Designing a nanobody against a DUF2507 protein

The target is a DUF2507 domain-containing protein from the Bacillaceae. Its binding site spans helices and loops, mixing hydrophobic side chains with many acidic ones.

Target sequence: MTKEDKLESVEMAPVTENEPLIPAFGYEIIREFLLEDLLGKEGPQILYWAGKQLGRRFPLSSTEETITFFHDAGWGDLTLVKETKDELKWELTGELINRRFSINENTHFQLEAGFLAYQTEHQRKVVSESYEEQKKRANKVYFTVKTDNKDTI

Starting nanobody: QVQLVETGGGLVQPGGSLRLSCTASGFTPVRSSMHWVRQAPGKGLEWLSGIIIYFGNTFYADSVKGRFTISRDNAKNTLYLQMNSLQPDDTAVYFCAKVNKLYGKPPKVYWGQGTQVTVSS

Here is the predicted structure of the unmutated complex.
Amino acid sequence: MTKEDKLESVEMAPVTENEPLIPAFGYEIIREFLLEDLLGKEGPQILYWAGKQLGRRFPLSSTEETITFFHDAGWGDLTLVKETKDELKWELTGELINRRFSINENTHFQLEAGFLAYQTEHQRKVVSESYEEQKKRANKVYFTVKTDNKDTI
Amino acid sequence: QVQLVETGGGLVQPGGSLRLSCTASGFTPVRSSMHWVRQAPGKGLEWLSGIIIYFGNTFYADSVKGRFTISRDNAKNTLYLQMNSLQPDDTAVYFCAKVNKLYGKPPKVYWGQGTQVTVSS
Repeated sequence: MTKEDKLESVEMAPVTENEPLIPAFGYEIIREFLLEDLLGKEGPQILYWAGKQLGRRFPLSSTEETITFFHDAGWGDLTLVKETKDELKWELTGELINRRFSINENTHFQLEAGFLAYQTEHQRKVVSESYEEQKKRANKVYFTVKTDNKDTI
Repeated sequence: QVQLVETGGGLVQPGGSLRLSCTASGFTPVRSSMHWVRQAPGKGLEWLSGIIIYFGNTFYADSVKGRFTISRDNAKNTLYLQMNSLQPDDTAVYFCAKVNKLYGKPPKVYWGQGTQVTVSS
């Protein structure tokens, strides 16, 4: 009997319990209606900055960790489609993305853009900014993260 | 790959103190937790304490509450267990464990090799 087999019988307190699920509608109320009403016209700019702050709370060490964060947070299925020394290009898809397009014609992905900009700054140690491009007919969002290799942090 | 290395075990007199360390490396999803588990001679595994890496919440078994303190240095990716007021029945091999949680997948548990703690006169 291996150590791993014995450990299946060990209760590791609440940190190992099954994760509860919530309806997507609960997330969508907050993201697509409440925050828009609360933040007003400057909402996209505020959420871009807030995305960077959220990134500081959850600093990630790799593209694999970034992809799993998006999946685990319900932000969508993220794929790295281009990587150069000056640029990362990401593709975001998924059922929750389709739903956001359908329930809010003015939806935006600035929170996600700011998060990606911070993670690139953290991982590459250079100033980075992220730009979203929505392809609504294709049910996709692209993020282009551009780095300034002359402005290190 | 995820690797865990414990250090800091040894011989200590009853009433003494000891600090265990566990250095972790490898893939760390944001919902990961780390834990201390011990196995006394001839006995089963006993969970002692846990910490949620990114949120910092800590949890303790009743048997060690007030005597043991779990903490983590995020910059060094190192888990600690401060053990005070040690008694002979704390003698065991102490293991570090990491639980990686991914949405929609079973938790994956990784273990260190263990470090011996002996409390004896």

All structures and outcomes here are computed rather than measured, and may not reflect real binding. Numbering runs sequentially along each chain, not by an antibody scheme. Every change is in the binder, mostly in its three binding loops, CDR1 to CDR3.

The first trial changes Phe27 to Val and Arg31 to Ile in CDR1, and Phe59 to Gln in CDR2. Phe27 lies against target Glu64, Glu65 and Thr68, Arg31 forms salt bridges with target Glu19 and Asp72, and Phe59 covers target Pro14 and Val15. With these changes, the modelled complex appears less stable than the starting one. No reliable pose emerges, so the cause stays open.

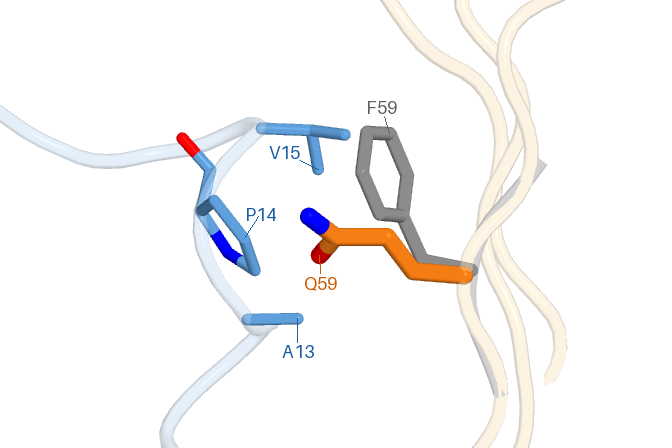
Phe59 to Gln near target Pro14 and Val15, with the old side chain gray, the new one orange and target residues blue. The close-ups each come from a single predicted structure, whose polar contacts are dashed; a bond that most other predictions lack is treated as absent in the text.

The second trial changes Phe27 to Arg, Arg31 to Lys and His35 to Met, all in CDR1. His35 rests on target Met12 and Val15. The variant is predicted to bind worse and cannot be placed with confidence. Adding positive charge near the target's glutamates is apparently not enough in this combination.

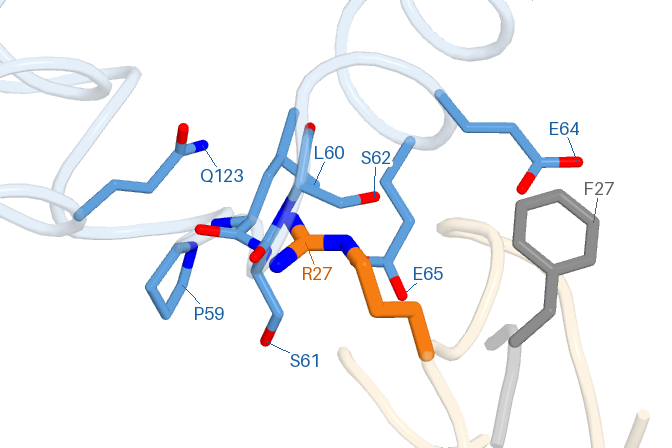
Phe27 to Arg near target Glu64 and Glu65.

The third trial changes His35 to Tyr and Tyr54 to Ser. Tyr54, in CDR2, touches target Phe58 and hydrogen-bonds to the backbone of target Pro59. The complex is expected to form less readily, and its geometry is uncertain. Crowding at position 35 or loss of the ring at 54 could be responsible.

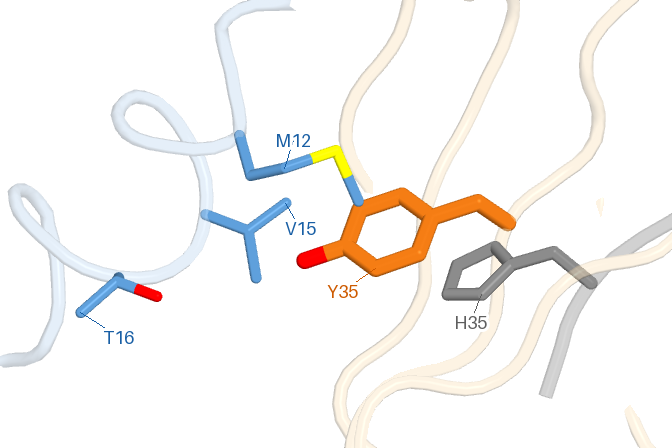
His35 to Tyr beside target Met12, Val15 and Thr16.

The fourth trial changes Lys101 to Arg in CDR3, where the lysine hydrogen-bonds to the backbone of target Glu17. In the model, this leaves binding about the same. The arginine only grazes target Thr68, and framework contacts with target Lys3 and Lys6 disappear. Either basic residue seems tolerable, and the lysine stays.

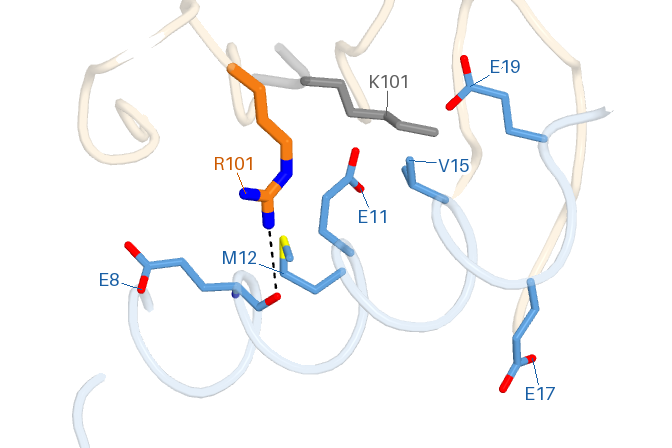
Lys101 to Arg near target Val15, Glu17 and Glu19.

The fifth trial changes Gly26 to Lys, Phe27 to Tyr and Tyr103 to Gly. Gly26 brushes target Glu65, while Tyr103, in CDR3, meets target His71 and Asp72, with a backbone hydrogen bond to the latter. The predicted effect is detrimental, with no dependable pose. Glycine may cost packing and loosen CDR3, but the changes cannot be separated.

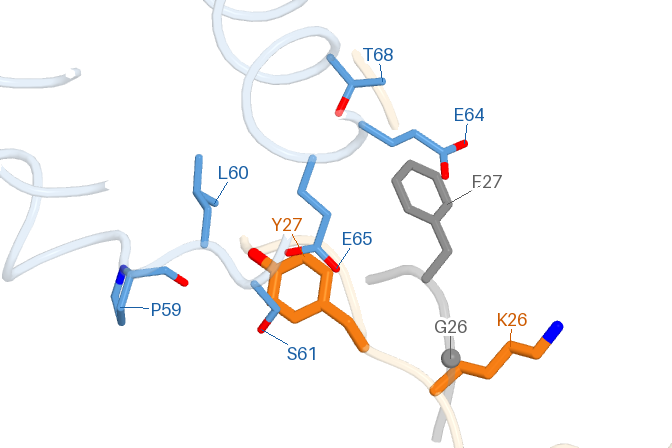
Phe27 to Tyr and Gly26 to Lys near target Glu64, Glu65 and Thr68.

The sixth trial, still on the starting design, changes Arg31 to Phe and Ile52 to Ser. This removes the arginine's salt bridges and trims a CDR2 side chain resting on target Val15. Computationally, the variant binds far more favorably, and it becomes the running best. Phe31 meets target Leu60, Ser52 hardly reaches Val15, and binder Tyr54 gains contacts with target Phe69 and Asp72, although Phe27 and Val30 of the binder lose packing. Burying a ring may be worth more than salt bridges that compete with water, but either change could contribute.

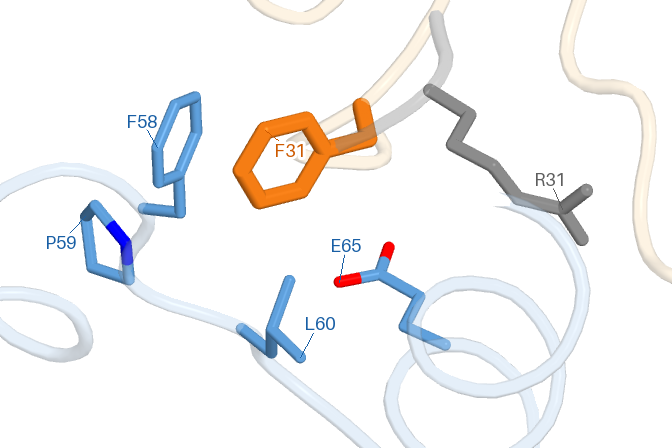
Arg31 to Phe near target Phe58, Pro59 and Leu60.

The seventh trial changes Phe27 to Ser, Ser52 to Tyr and Tyr103 to Thr. In the running best, Phe27 has no steady partner, and Tyr103 lies against target Thr68 and His71. Carrying these changes, the modelled complex appears far less stable and has no trustworthy pose. Removing two rings and adding bulk at position 52 are both plausible causes.

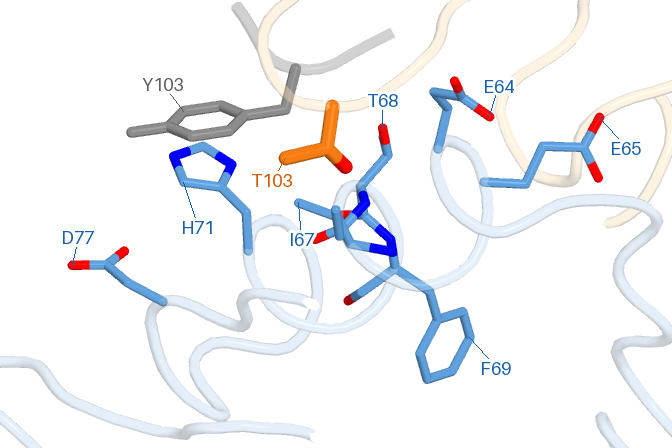
Tyr103 to Thr near target Thr68 and His71.

The eighth trial changes Ser52 to Phe and Lys105 to Gly. Lys105, in CDR3, forms a salt bridge with target Glu64. The variant is predicted to bind worse. It docks differently, and neither new residue keeps a steady contact. The lost charge pair may matter, or a ring may fit poorly at position 52.

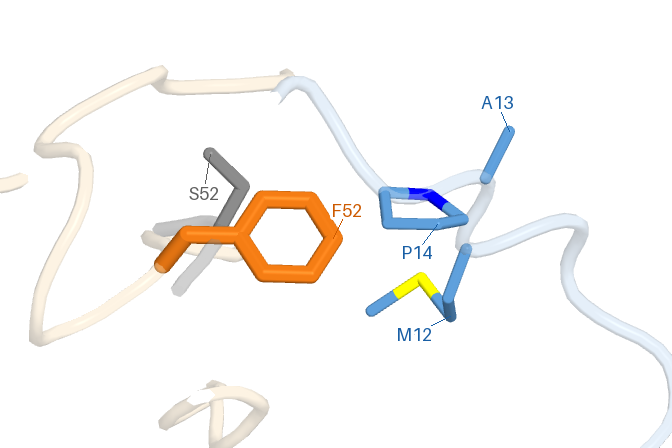
Ser52 to Phe near target Met12, Ala13 and Pro14.

The ninth trial changes only Tyr103 to Ile. Besides touching target Thr68 and His71, the tyrosine makes a backbone hydrogen bond to Thr68. The complex is expected to form more readily, and Ile103 joins the running best. The isoleucine nestles against target Glu19, His71 and Asp72, and its backbone now bonds to Asp72. A compact, branched side chain probably lets the loop seat more comfortably.

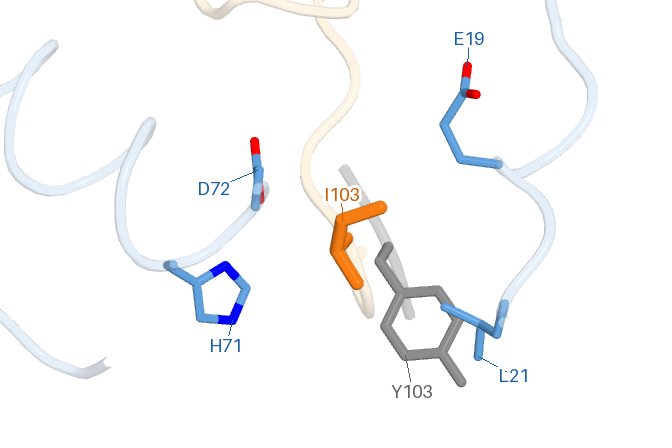
Tyr103 to Ile among target Glu19, Leu21, His71 and Asp72.

The tenth trial changes Phe31 to Arg and Lys105 to Gln. Phe31 now leans on target Glu19, while Lys105 just reaches target Asn18. In the model, the pair leaves the nanobody far worse at binding. Arg31 makes a salt bridge with Glu19 and a backbone hydrogen bond to target Asp72, while Gln105 has no steady partner. These contacts do not explain the loss, though stripping water from arginine may cost more than its bonds repay.

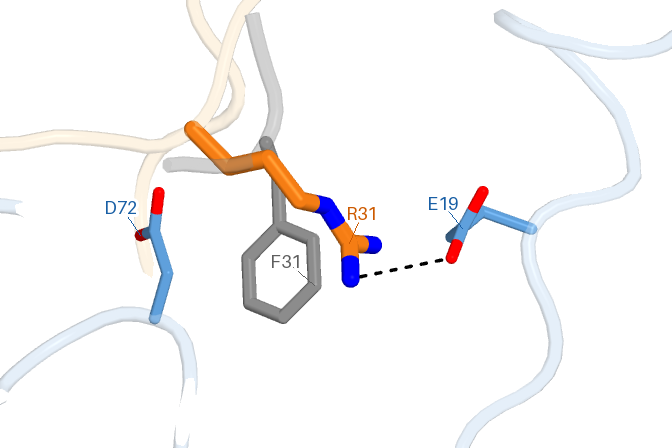
Phe31 to Arg beside target Glu19 and Asp72.

The eleventh trial changes Phe27 to Asn and Lys108 to Asn. Phe27 again spans target Glu64, Glu65 and Thr68, whereas Lys108, in CDR3, has no lasting contact. The computed effect is strongly detrimental. Asn27 retains only Glu64, and binder Ile103 and Trp111 also lose contacts. A small polar residue probably covers this helix less well than a ring, although an indirect role for Lys108 remains possible.

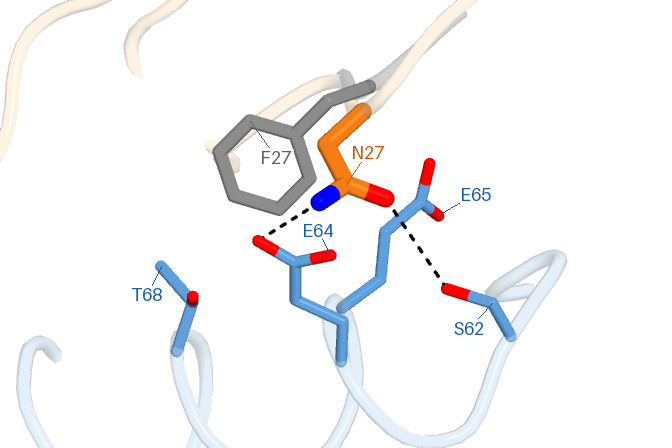
Phe27 to Asn beside target Glu64, Glu65 and Thr68.

The twelfth trial changes Phe31 to Arg and Ile103 to Tyr, replacing two residues that touch target Glu19. Computationally, the variant binds less favorably than the running best. Arg31 pairs with target Glu19 and Asp72, and Tyr103 moves to target Ile67, Thr68 and His71. The binder shifts, pulling its Tyr54 and Phe55 off target Phe58, which suggests that the salt bridges do not make up for lost aromatic packing.

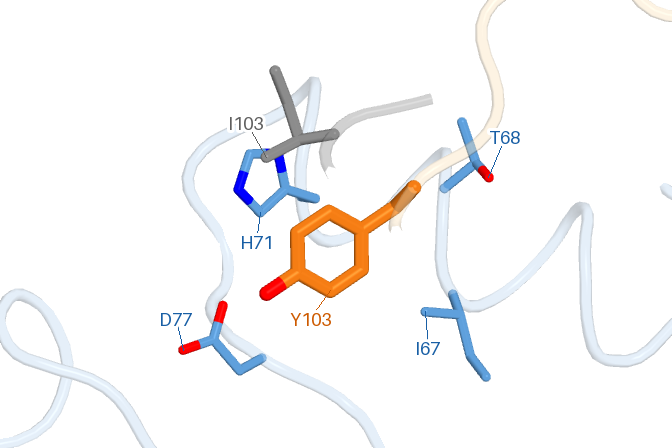
Ile103 to Tyr near target Ile67, Thr68 and His71.

The thirteenth trial changes Thr28 to Tyr and His35 to Ile in CDR1. Thr28 makes a backbone hydrogen bond to target Glu65, and His35 still touches target Met12 and Val15. The modelled complex appears far less stable. Tyr28 reaches target Pro59, Leu60, Ser61 and His122, but the bond to Glu65 is gone and Ile35 keeps only Met12. The new contacts seem to be worth less than those surrendered.

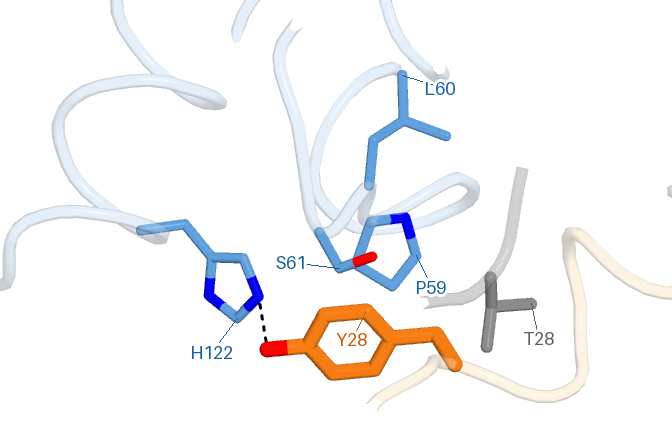
Thr28 to Tyr near target Pro59, Leu60, Ser61 and His122.

The fourteenth trial changes His35 to Leu, Tyr54 to Arg and Lys101 to Ser. The first two have their original partners, while Lys101 now bonds to the target backbone at Val15 and Glu17 and pairs with Glu19. The variant is predicted to bind far worse, without a reliable pose. Disturbing three anchoring points together is probably too much.

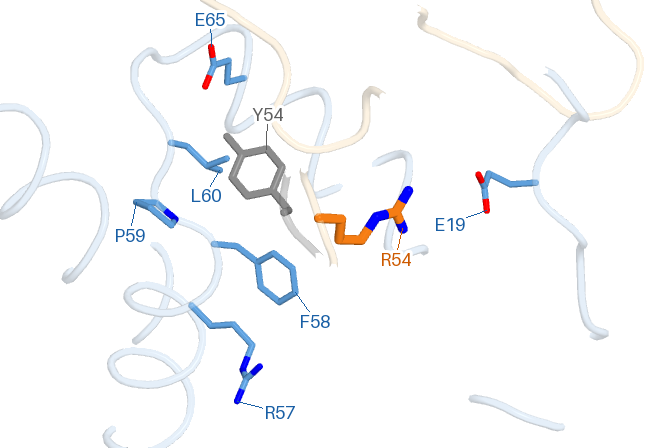
Tyr54 to Arg near target Arg57, Phe58 and Pro59.

The fifteenth trial changes Ser52 to Arg, Tyr54 to Phe and Leu102 to Ile. Ser52 has no steady contact, Tyr54 engages target Phe58 and Pro59, and Leu102, in CDR3, skims target Thr68 and Asp72. The complex is expected to form more readily, and all three changes are carried forward. Arg52 forms a salt bridge with target Glu19, Phe54 covers target Phe58, Pro59 and Leu60, and Ile102 settles on Thr68. Binder Ile103 trades target His71 for Leu21. The gain plausibly comes from adding a charge pair while extending hydrophobic packing, but no single change can be credited.

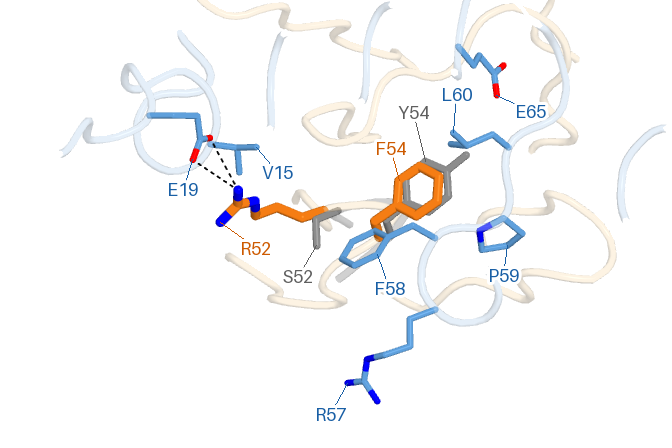
Tyr54 to Phe and Ser52 to Arg near target Glu19, Phe58, Pro59 and Leu60.

The sixteenth trial changes Phe31 to Thr, where the ring lies across target Glu19 and Asp72. In the model, this leaves the nanobody worse at binding. Thr31 keeps Glu19 but loses Asp72. Because the change stands alone, it supports a role for Phe31 itself, probably through its broad surface.

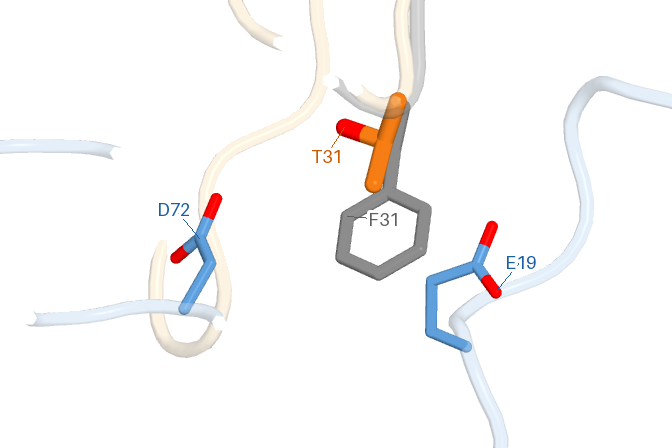
Phe31 to Thr beside target Glu19 and Asp72.

The overall best design comes from the fifteenth trial and is predicted to bind far better than the start. It differs by Arg31 to Phe, Ile52 to Arg, Tyr54 to Phe, Leu102 to Ile and Tyr103 to Ile.

Final sequence: QVQLVETGGGLVQPGGSLRLSCTASGFTPVFSSMHWVRQAPGKGLEWLSGIRIFFGNTFYADSVKGRFTISRDNAKNTLYLQMNSLQPDDTAVYFCAKVNKIIGKPPKVYWGQGTQVTVSS

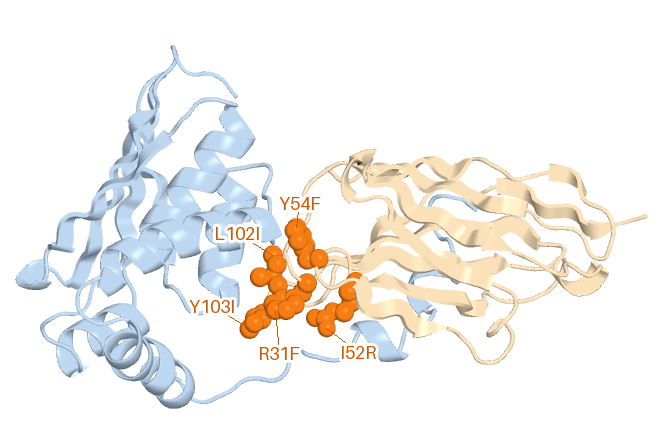
The whole final complex, with the target pale blue, the binder pale orange and side chains that differ from the start as orange spheres.

Against this target, the predictions favor hydrophobic coverage with a few well-placed positive charges. The clearest evidence, from single changes, supports a large ring at binder position 31 and a compact, branched side chain at 103, both against target Asp72. Arg52, Phe54 and Ile102 are favored as a group, supplying a charge for target Glu19, a ring for the loop around target Phe58, and packing on target Thr68. The best design also keeps Phe27 and Thr28 against the acidic helix, His35 against target Met12 and Val15, and a basic residue at 101.

The predictions disfavor threonine at binder position 31. Less certainly, because the changes come in combinations, they also disfavor arginine there, rings at 52, polar replacements for the ring at 54, and replacing Phe27 or His35. Acidic as the site is, a salt bridge appears most useful when it adds to the packing without displacing it.